Student: The target is a DUF2924 domain-containing protein from Deinococcus.

Target sequence: MNIDIDFEVYKALTAELHDEHDTYNNVIRRLLGLHPSAQPAAAGPQASWFGYDVTLPVGTQLRTSYKKTERIGTVKADGLELDGEVYPSLSAAAISIVGQNTNGWTFWKYHDAATRSWKPMMALR

Starting minibinder: SYYLRLVDELIRKFESIMANYSNELELLERLAELQMEILENRADAEDKDPEAVRRFTRLYNGVNAVFEAVMGASVEAAKRVFEVVIKPLKQ

Predicted complex (target, then binder):
């Protein structure tokens, strides 16, 4: 089951996460006075701001190379952090680097443990 | 110019990809690789060849339109988008 929330609500819920093992469902349960969920998710909090049913653990590093410079973004609960700034989408972060319309799903890469290689984010869709 | 020849080479690569790949995942991978190749060459052309930069940008946007059509609809829809975007790129 999913619900739609706006960015302001999303940001407020993110601020209530206790640590990397907490979840948005547990935040909402705490606010409503319910017991925490008995089923812990995968280790640590998961980020889902990507859309397309894509999730990655908070703290995951994404990489790109542009103008012979490697850039590293860190996945946060509410976006991709790059140089201390959190961007709400892959494309927003990519555009901040490139300065023009840029598809973040082809620009940013994740490490795929199965192939031991860096793959574009679109491969997760 | 050198960069204008690179633009033309990448336009031909775009055409080749669209002609040779019909599997959705394979097509997306080739288009994603092409997009990064365009960005890298455009970055190299900055401050050297403004016309090439404009053409790399148009090519990138055209490839992206096709890419998004594959993701959001189908390979068949993307091939129709390709036919629309490719003509201005080749003039």
């Amino acid at each position: 089951m999913n619900i739609d929330i706006d960015f302001e609500v999303y940001k407020a819920l993110t601020a209530e996460l206790h640590d990397e093992h907490d979840t948005y469902n547990n935040v909402i349960r705490r606010l409503l006075g319910l017991h925490p969920s008995a089923q812990p998710a995968a280790a640590g909090p998961q980020a889902s701001w990507f859309g397309y049913d894509v999730t990655l653990p908070v703290g995951t590093q994404l990489r790109t190379s542009y103008k012979k410079t490697e850039r590293i973004g860190t996945v946060k609960a509410d976006g991709l952090e790059l140089d201390g700034e959190v961007y709400p989408s892959l494309s927003a972060a990519a555009i901040s680097i490139v300065g023009q319309n840029t598809n973040g799903w082809t620009f940013w890469k994740y490490h795929d443990a199965a192939t031991r290689s860096w793959k574009p984010m679109m491969a997760l869709r | 110019s050198y960069y204008l020849r690179l633009v033309d080479e990448l336009i031909r690569k775009f055409e080749s990809i669209m002609a040779n790949y019909s599997n959705e995942l394979e097509l997306l991978e080739r288009l994603a690789e092409l997009q990064m190749e365009i960005l890298e060459n455009r970055a190299d052309a900055e401050d050297k060849d403004p016309e090439a930069v404009r053409r790399f940008t148009r090519l990138y946007n055209g490839v992206n339109a096709v890419f998004e059509a594959v993701m959001g609809a189908s390979v068949e829809a993307a091939k129709r988008v390709f036919e629309v975007v490719i003509k201005p790129l080749k003039q």

The structures and outcomes we discuss are computed predictions, unverified by measurement.

Is mutating the binder's glutamine 35 to methionine a help, a hindrance, or neither?

Tutor: A predicted help. Gln35, in helix 2, hydrogen-bonds to target Thr106, whereas methionine packs against both Thr106 and target Asn103. A flexible, nonpolar side chain seems to suit this spot better. This variant becomes the template for further mutations.

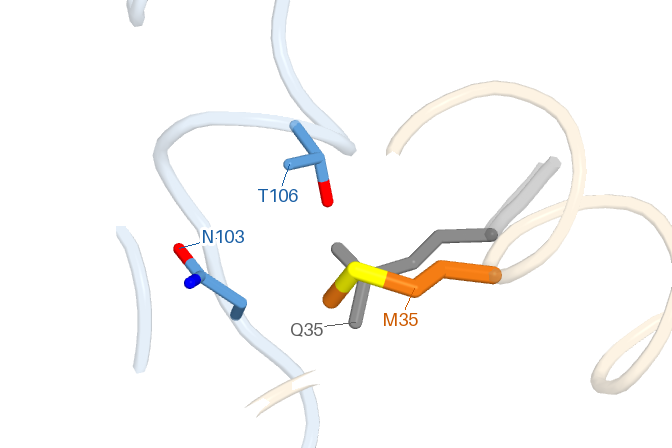
Glutamine 35 to methionine beside target Asn103 and Thr106, with the old side chain gray, the new one orange and target residues blue. Here and below, any dashes link polar atoms that lie close in one sampled model; the discussion ignores those that don't recur across predictions.

Student: Where does asparagine 61 to glutamate, with methionine 71 to arginine, stand against the template?

Tutor: Behind it in predicted binding. In helix 3, Glu61 loses asparagine's hydrogen bond to target Asn101. Arg71 keeps methionine's contact with target Arg125 and adds target Met122, but brings two positive charges together. Either mutation could be responsible.

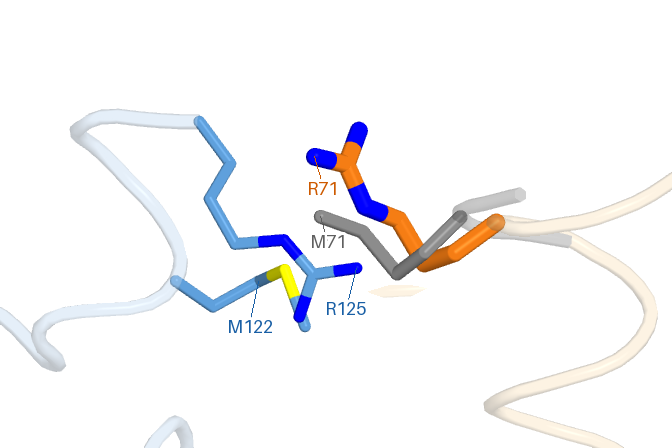
Methionine 71 to arginine, with target Met122 and Arg125.

Student: Does glutamate 68 to threonine, with glycine 72 to asparagine, improve recognition?

Tutor: Yes, predicted recognition improves. Thr68 only grazes target Asn103, giving up glutamate's hydrogen bond there and its salt bridge to target Arg125. Where glycine had no stable contact, Asn72 packs against and hydrogen-bonds to target Tyr52, which binder Met71 now also touches. This variant alone cannot apportion the credit, and both mutations enter the template.

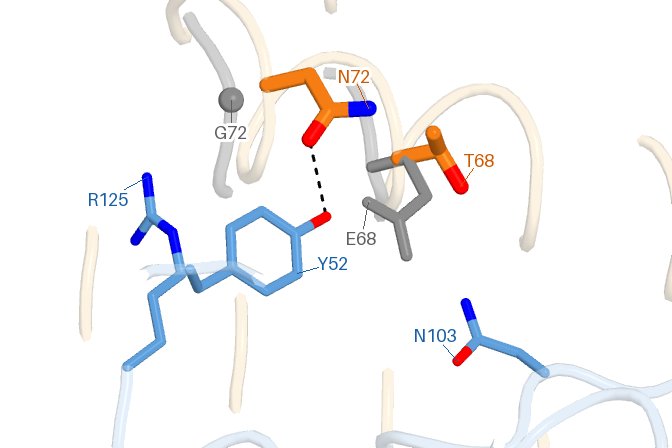
Glycine 72 to asparagine and glutamate 68 to threonine, with target Tyr52, Asn103 and Arg125.

Student: What is your verdict on phenylalanine 67 to glutamate?

Tutor: A large hindrance, as modelled. From helix 3, the ring lies against target Asn103, Thr106 and Met122; glutamate keeps only Met122. Putting a charge in place of a broad nonpolar surface is probably costly here.

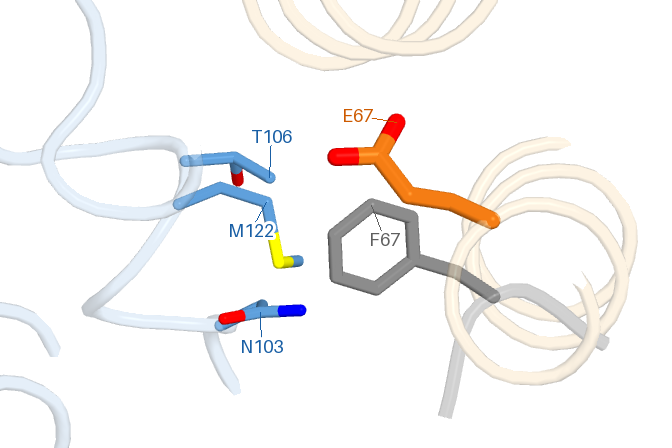
Phenylalanine 67 to glutamate, with target Asn103, Thr106 and Met122.

Student: How does reverting asparagine 72 to glycine compare with the template?

Tutor: About level in the prediction, so Asn72 stays. The hydrogen bond to target Tyr52 goes, while binder Met71 gains contact with target Trp105. Since this variant retains Thr68, that mutation probably supplies the earlier gain, though its own contacts don't show why.

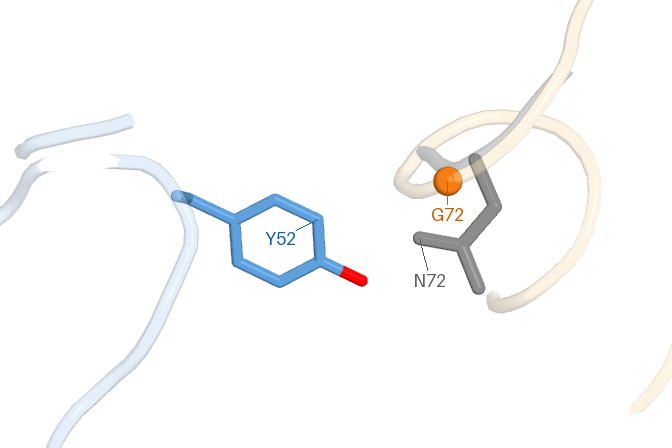
Asparagine 72 to glycine, with target Tyr52.

Student: Does asparagine 72 to alanine improve recognition?

Tutor: No, predicted recognition is essentially unaffected. Alanine, like glycine, only brushes target Tyr52, again suggesting that asparagine's hydrogen bond is dispensable.

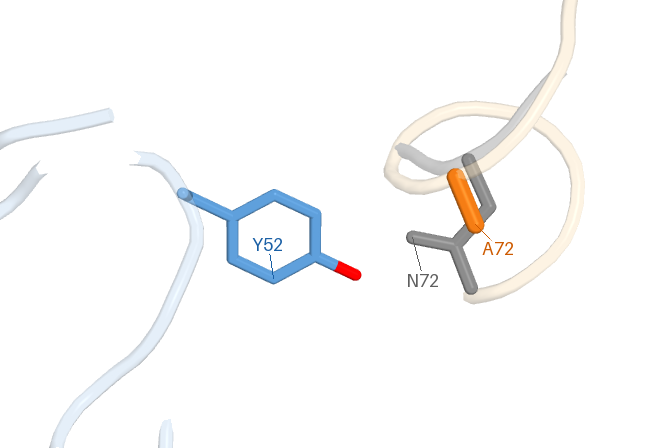
Asparagine 72 to alanine, with target Tyr52.

Student: Does alanine 43 to proline help or hinder?

Tutor: Neither, really, in the model. Ala43, late in helix 2, rests against target Tyr66 and Lys67. Proline loses those contacts, and binder Glu46 loses its salt bridge to Lys67. New hydrogen bonds between binder Glu40 and Lys67 may compensate. The template keeps alanine.

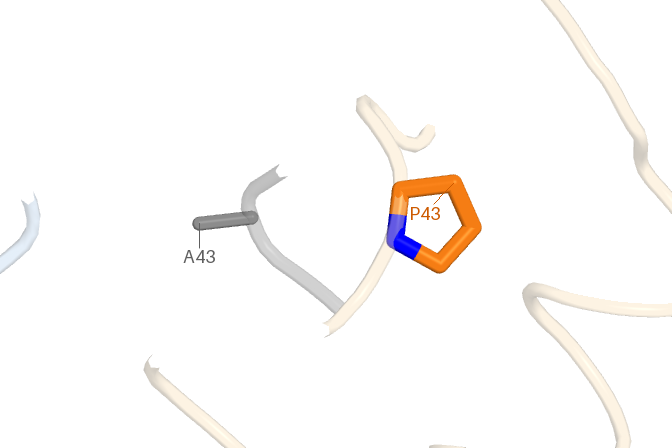
Alanine 43 to proline, with the old binder laid onto the new pose and no target residue close enough to draw.

Student: Where does leucine 28 to isoleucine, with arginine 42 to serine, stand?

Tutor: Roughly level in predicted binding, so neither is kept. Both sit in helix 2. Isoleucine preserves leucine's nonpolar contact with target Met122. The short serine hardly reaches target Gln100, which arginine packs against and hydrogen-bonds to, so that interaction appears nonessential.

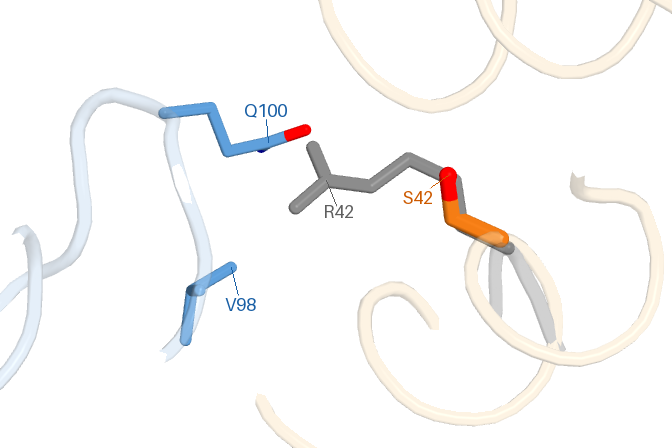
Arginine 42 to serine, with target Val98 and Gln100.

Student: Is recognition any better with valine 70 to alanine?

Tutor: No, it is predicted to be about the same, and valine stays. Either side chain on helix 3 only skims target Arg125, so there is presumably little to lose.

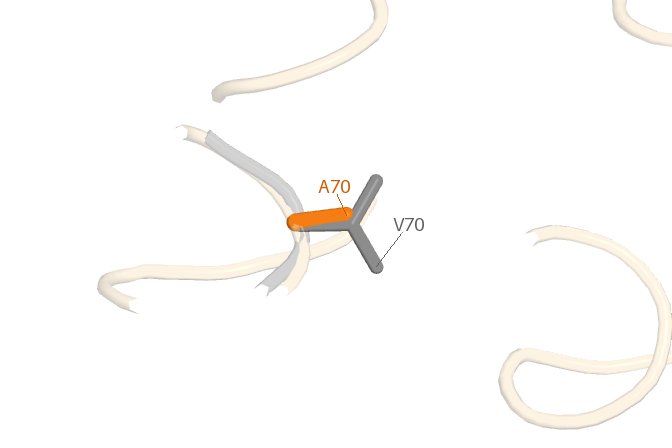
Valine 70 to alanine, with no target residue close enough to draw.

Student: What about glutamate 46 to aspartate together with phenylalanine 67 to tyrosine?

Tutor: A large predicted hindrance. Asp46, in a loop, maintains the salt bridge to target Lys67. Tyr67 still meets target Thr106 and Met122 but no longer Asn103, and binder Met71 loses its contact with target Tyr52 and its backbone hydrogen bond to target Arg125. Suspicion falls on the tyrosine, though the pair cannot settle it.

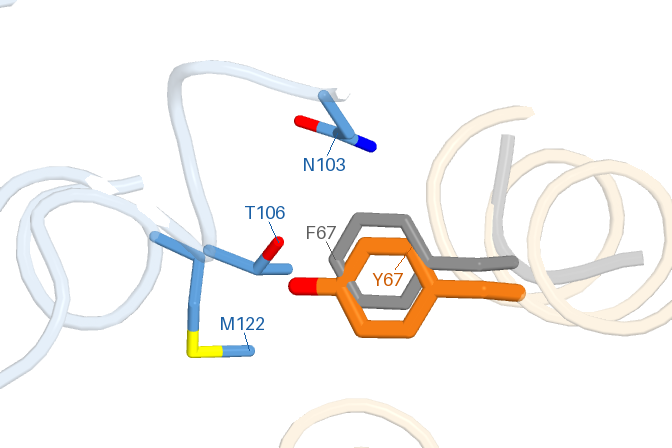
Phenylalanine 67 to tyrosine in the double mutant, with target Asn103, Thr106 and Met122.

Student: Where does phenylalanine 67 to tyrosine stand by itself?

Tutor: Far behind the template in the prediction, with the same losses, so tyrosine suffices to do the damage. The missing Asn103 contact is an incomplete explanation, since some level variants lack it too. Considering glutamate as well, I infer that this site tolerates polar groups poorly, even a hydroxyl.

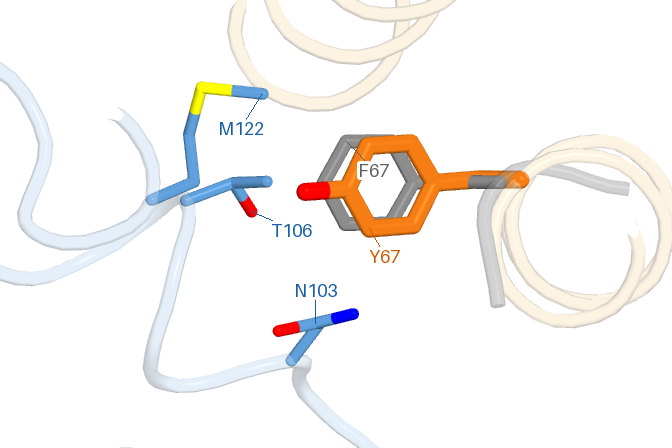
Phenylalanine 67 to tyrosine alone, with target Asn103, Thr106 and Met122.

Student: Does asparagine 61 to tyrosine improve recognition?

Tutor: No, predicted recognition worsens. The ring packs against target Asn101, but the hydrogen bond is gone. The Glu61 variant also loses that bond and falls behind, suggesting that a small hydrogen-bonding partner suits this target loop.

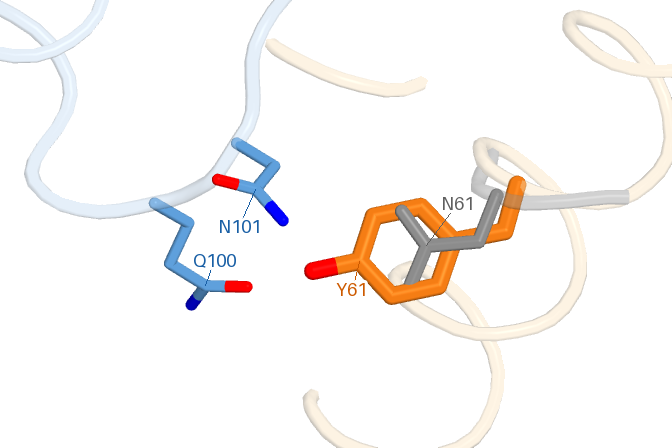
Asparagine 61 to tyrosine, with target Gln100 and Asn101.

Student: What is the verdict on glutamate 24 to glutamine with asparagine 72 to tryptophan?

Tutor: A large hindrance to computed binding. Neutralizing Glu24, in helix 2, removes its salt bridge to target Arg125. Trp72 lies against target Tyr52 and Arg125 without asparagine's hydrogen bond. Small residues manage without that bond, so the lost charge or the added bulk is a likelier cause, but the two are not separated.

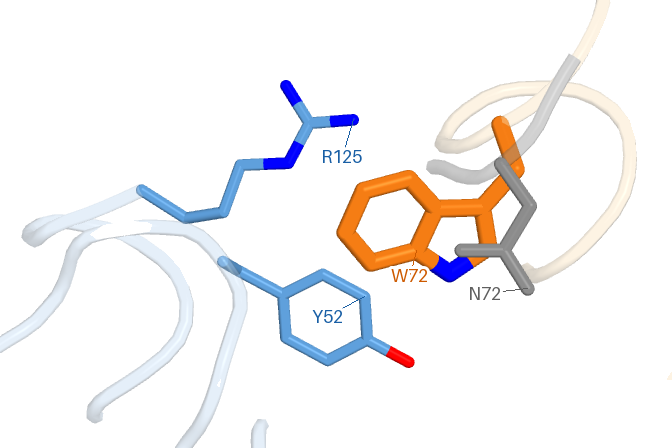
Asparagine 72 to tryptophan, with target Tyr52 and Arg125.

Student: How does leucine 39 to tryptophan compare with the template?

Tutor: It is predicted to fall behind. Leu39, in helix 2, packs against target Phe107. Tryptophan instead contacts target Val98 and hydrogen-bonds to target Thr102. Meanwhile, binder Arg42 and Thr57 lose their hydrogen bonds to target Gln100, as does binder Asn61 to target Asn101. The larger ring may be displacing that loop from its partners.

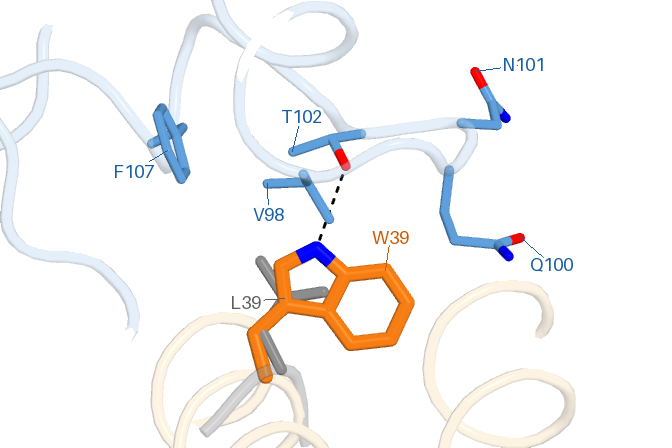
Leucine 39 to tryptophan, with target Val98, Gln100, Asn101, Thr102 and Phe107.

Student: Does glutamate 24 to tryptophan, with tyrosine 60 to methionine, improve recognition?

Tutor: No, predicted recognition worsens greatly, and the model cannot place the binder reliably, so new contacts are unknown. In the template, Glu24 pairs with target Arg125, while Tyr60, in helix 3, packs against target Thr102 and hydrogen-bonds to the backbone of target Asn103. Either loss could matter.

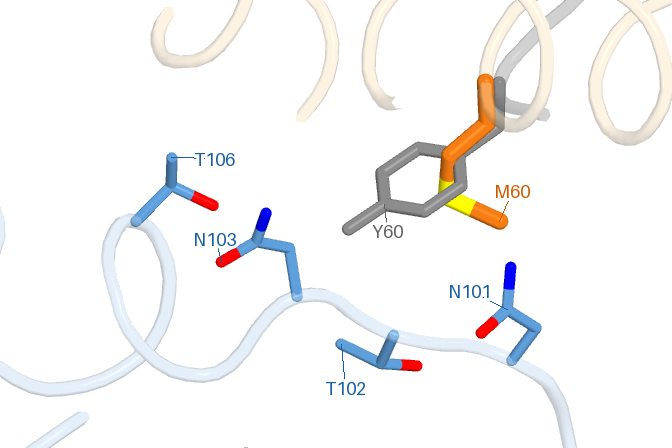
Tyrosine 60 to methionine, with the variant laid onto the earlier design's pose beside target Asn101, Thr102, Asn103 and Thr106.

Student: Is tyrosine 60 to phenylalanine a help, a hindrance, or neither?

Tutor: A large predicted hindrance, again with no trustworthy binding arrangement. Only the hydroxyl is removed, so its hydrogen bond to the target's Asn103 backbone is probably an anchor. Methionine lacks that group too, which fits.

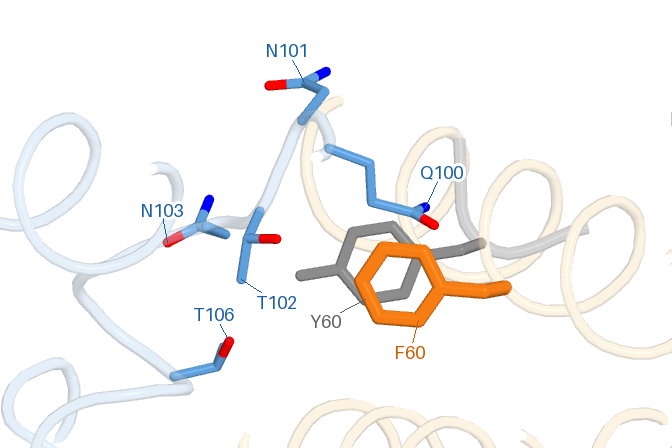
Tyrosine 60 to phenylalanine, with target Gln100, Asn101, Thr102, Asn103 and Thr106.

Student: Which design is best overall?

Tutor: The template carrying glutamine 35 to methionine, glutamate 68 to threonine and glycine 72 to asparagine. It is predicted to bind far better than the starting design, with a confidently modelled interface.

Final sequence: SYYLRLVDELIRKFESIMANYSNELELLERLAELMMEILENRADAEDKDPEAVRRFTRLYNGVNAVFTAVMNASVEAAKRVFEVVIKPLKQ

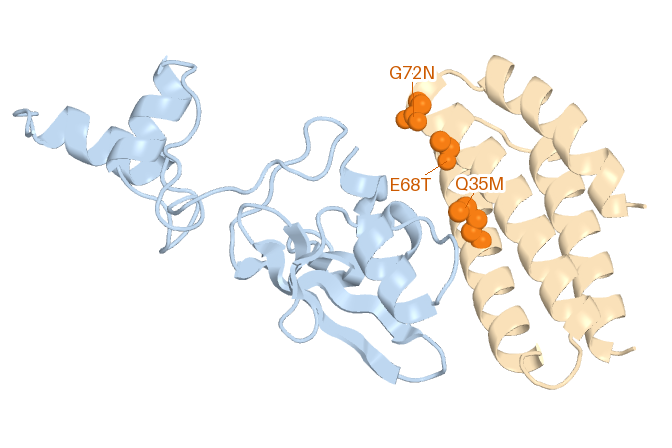
The final complex, with the target pale blue, the binder pale orange and side chains that differ from the start as orange spheres.

Student: What does this target want from a binder?

Tutor: The predictions favor nonpolar packing across target Thr106, Phe107 and Met122, with binder Met35, Leu39 and especially Phe67. Beside that, they favor precise hydrogen bonds to the target loop from Gln100 to Asn103, particularly from binder Tyr60 and Asn61. Threonine appears preferable to glutamate at binder position 68. Keeping binder Glu24 and avoiding positive charge near target Arg125 looks prudent, though that evidence comes only from paired mutations.

Binder positions 28, 42, 43 and 70 tolerate the substitutions tried, and 72 accepts small residues. The predictions argue against a polar group at 67, losing the hydroxyl at 60, and bulky aromatics at 39 or 61.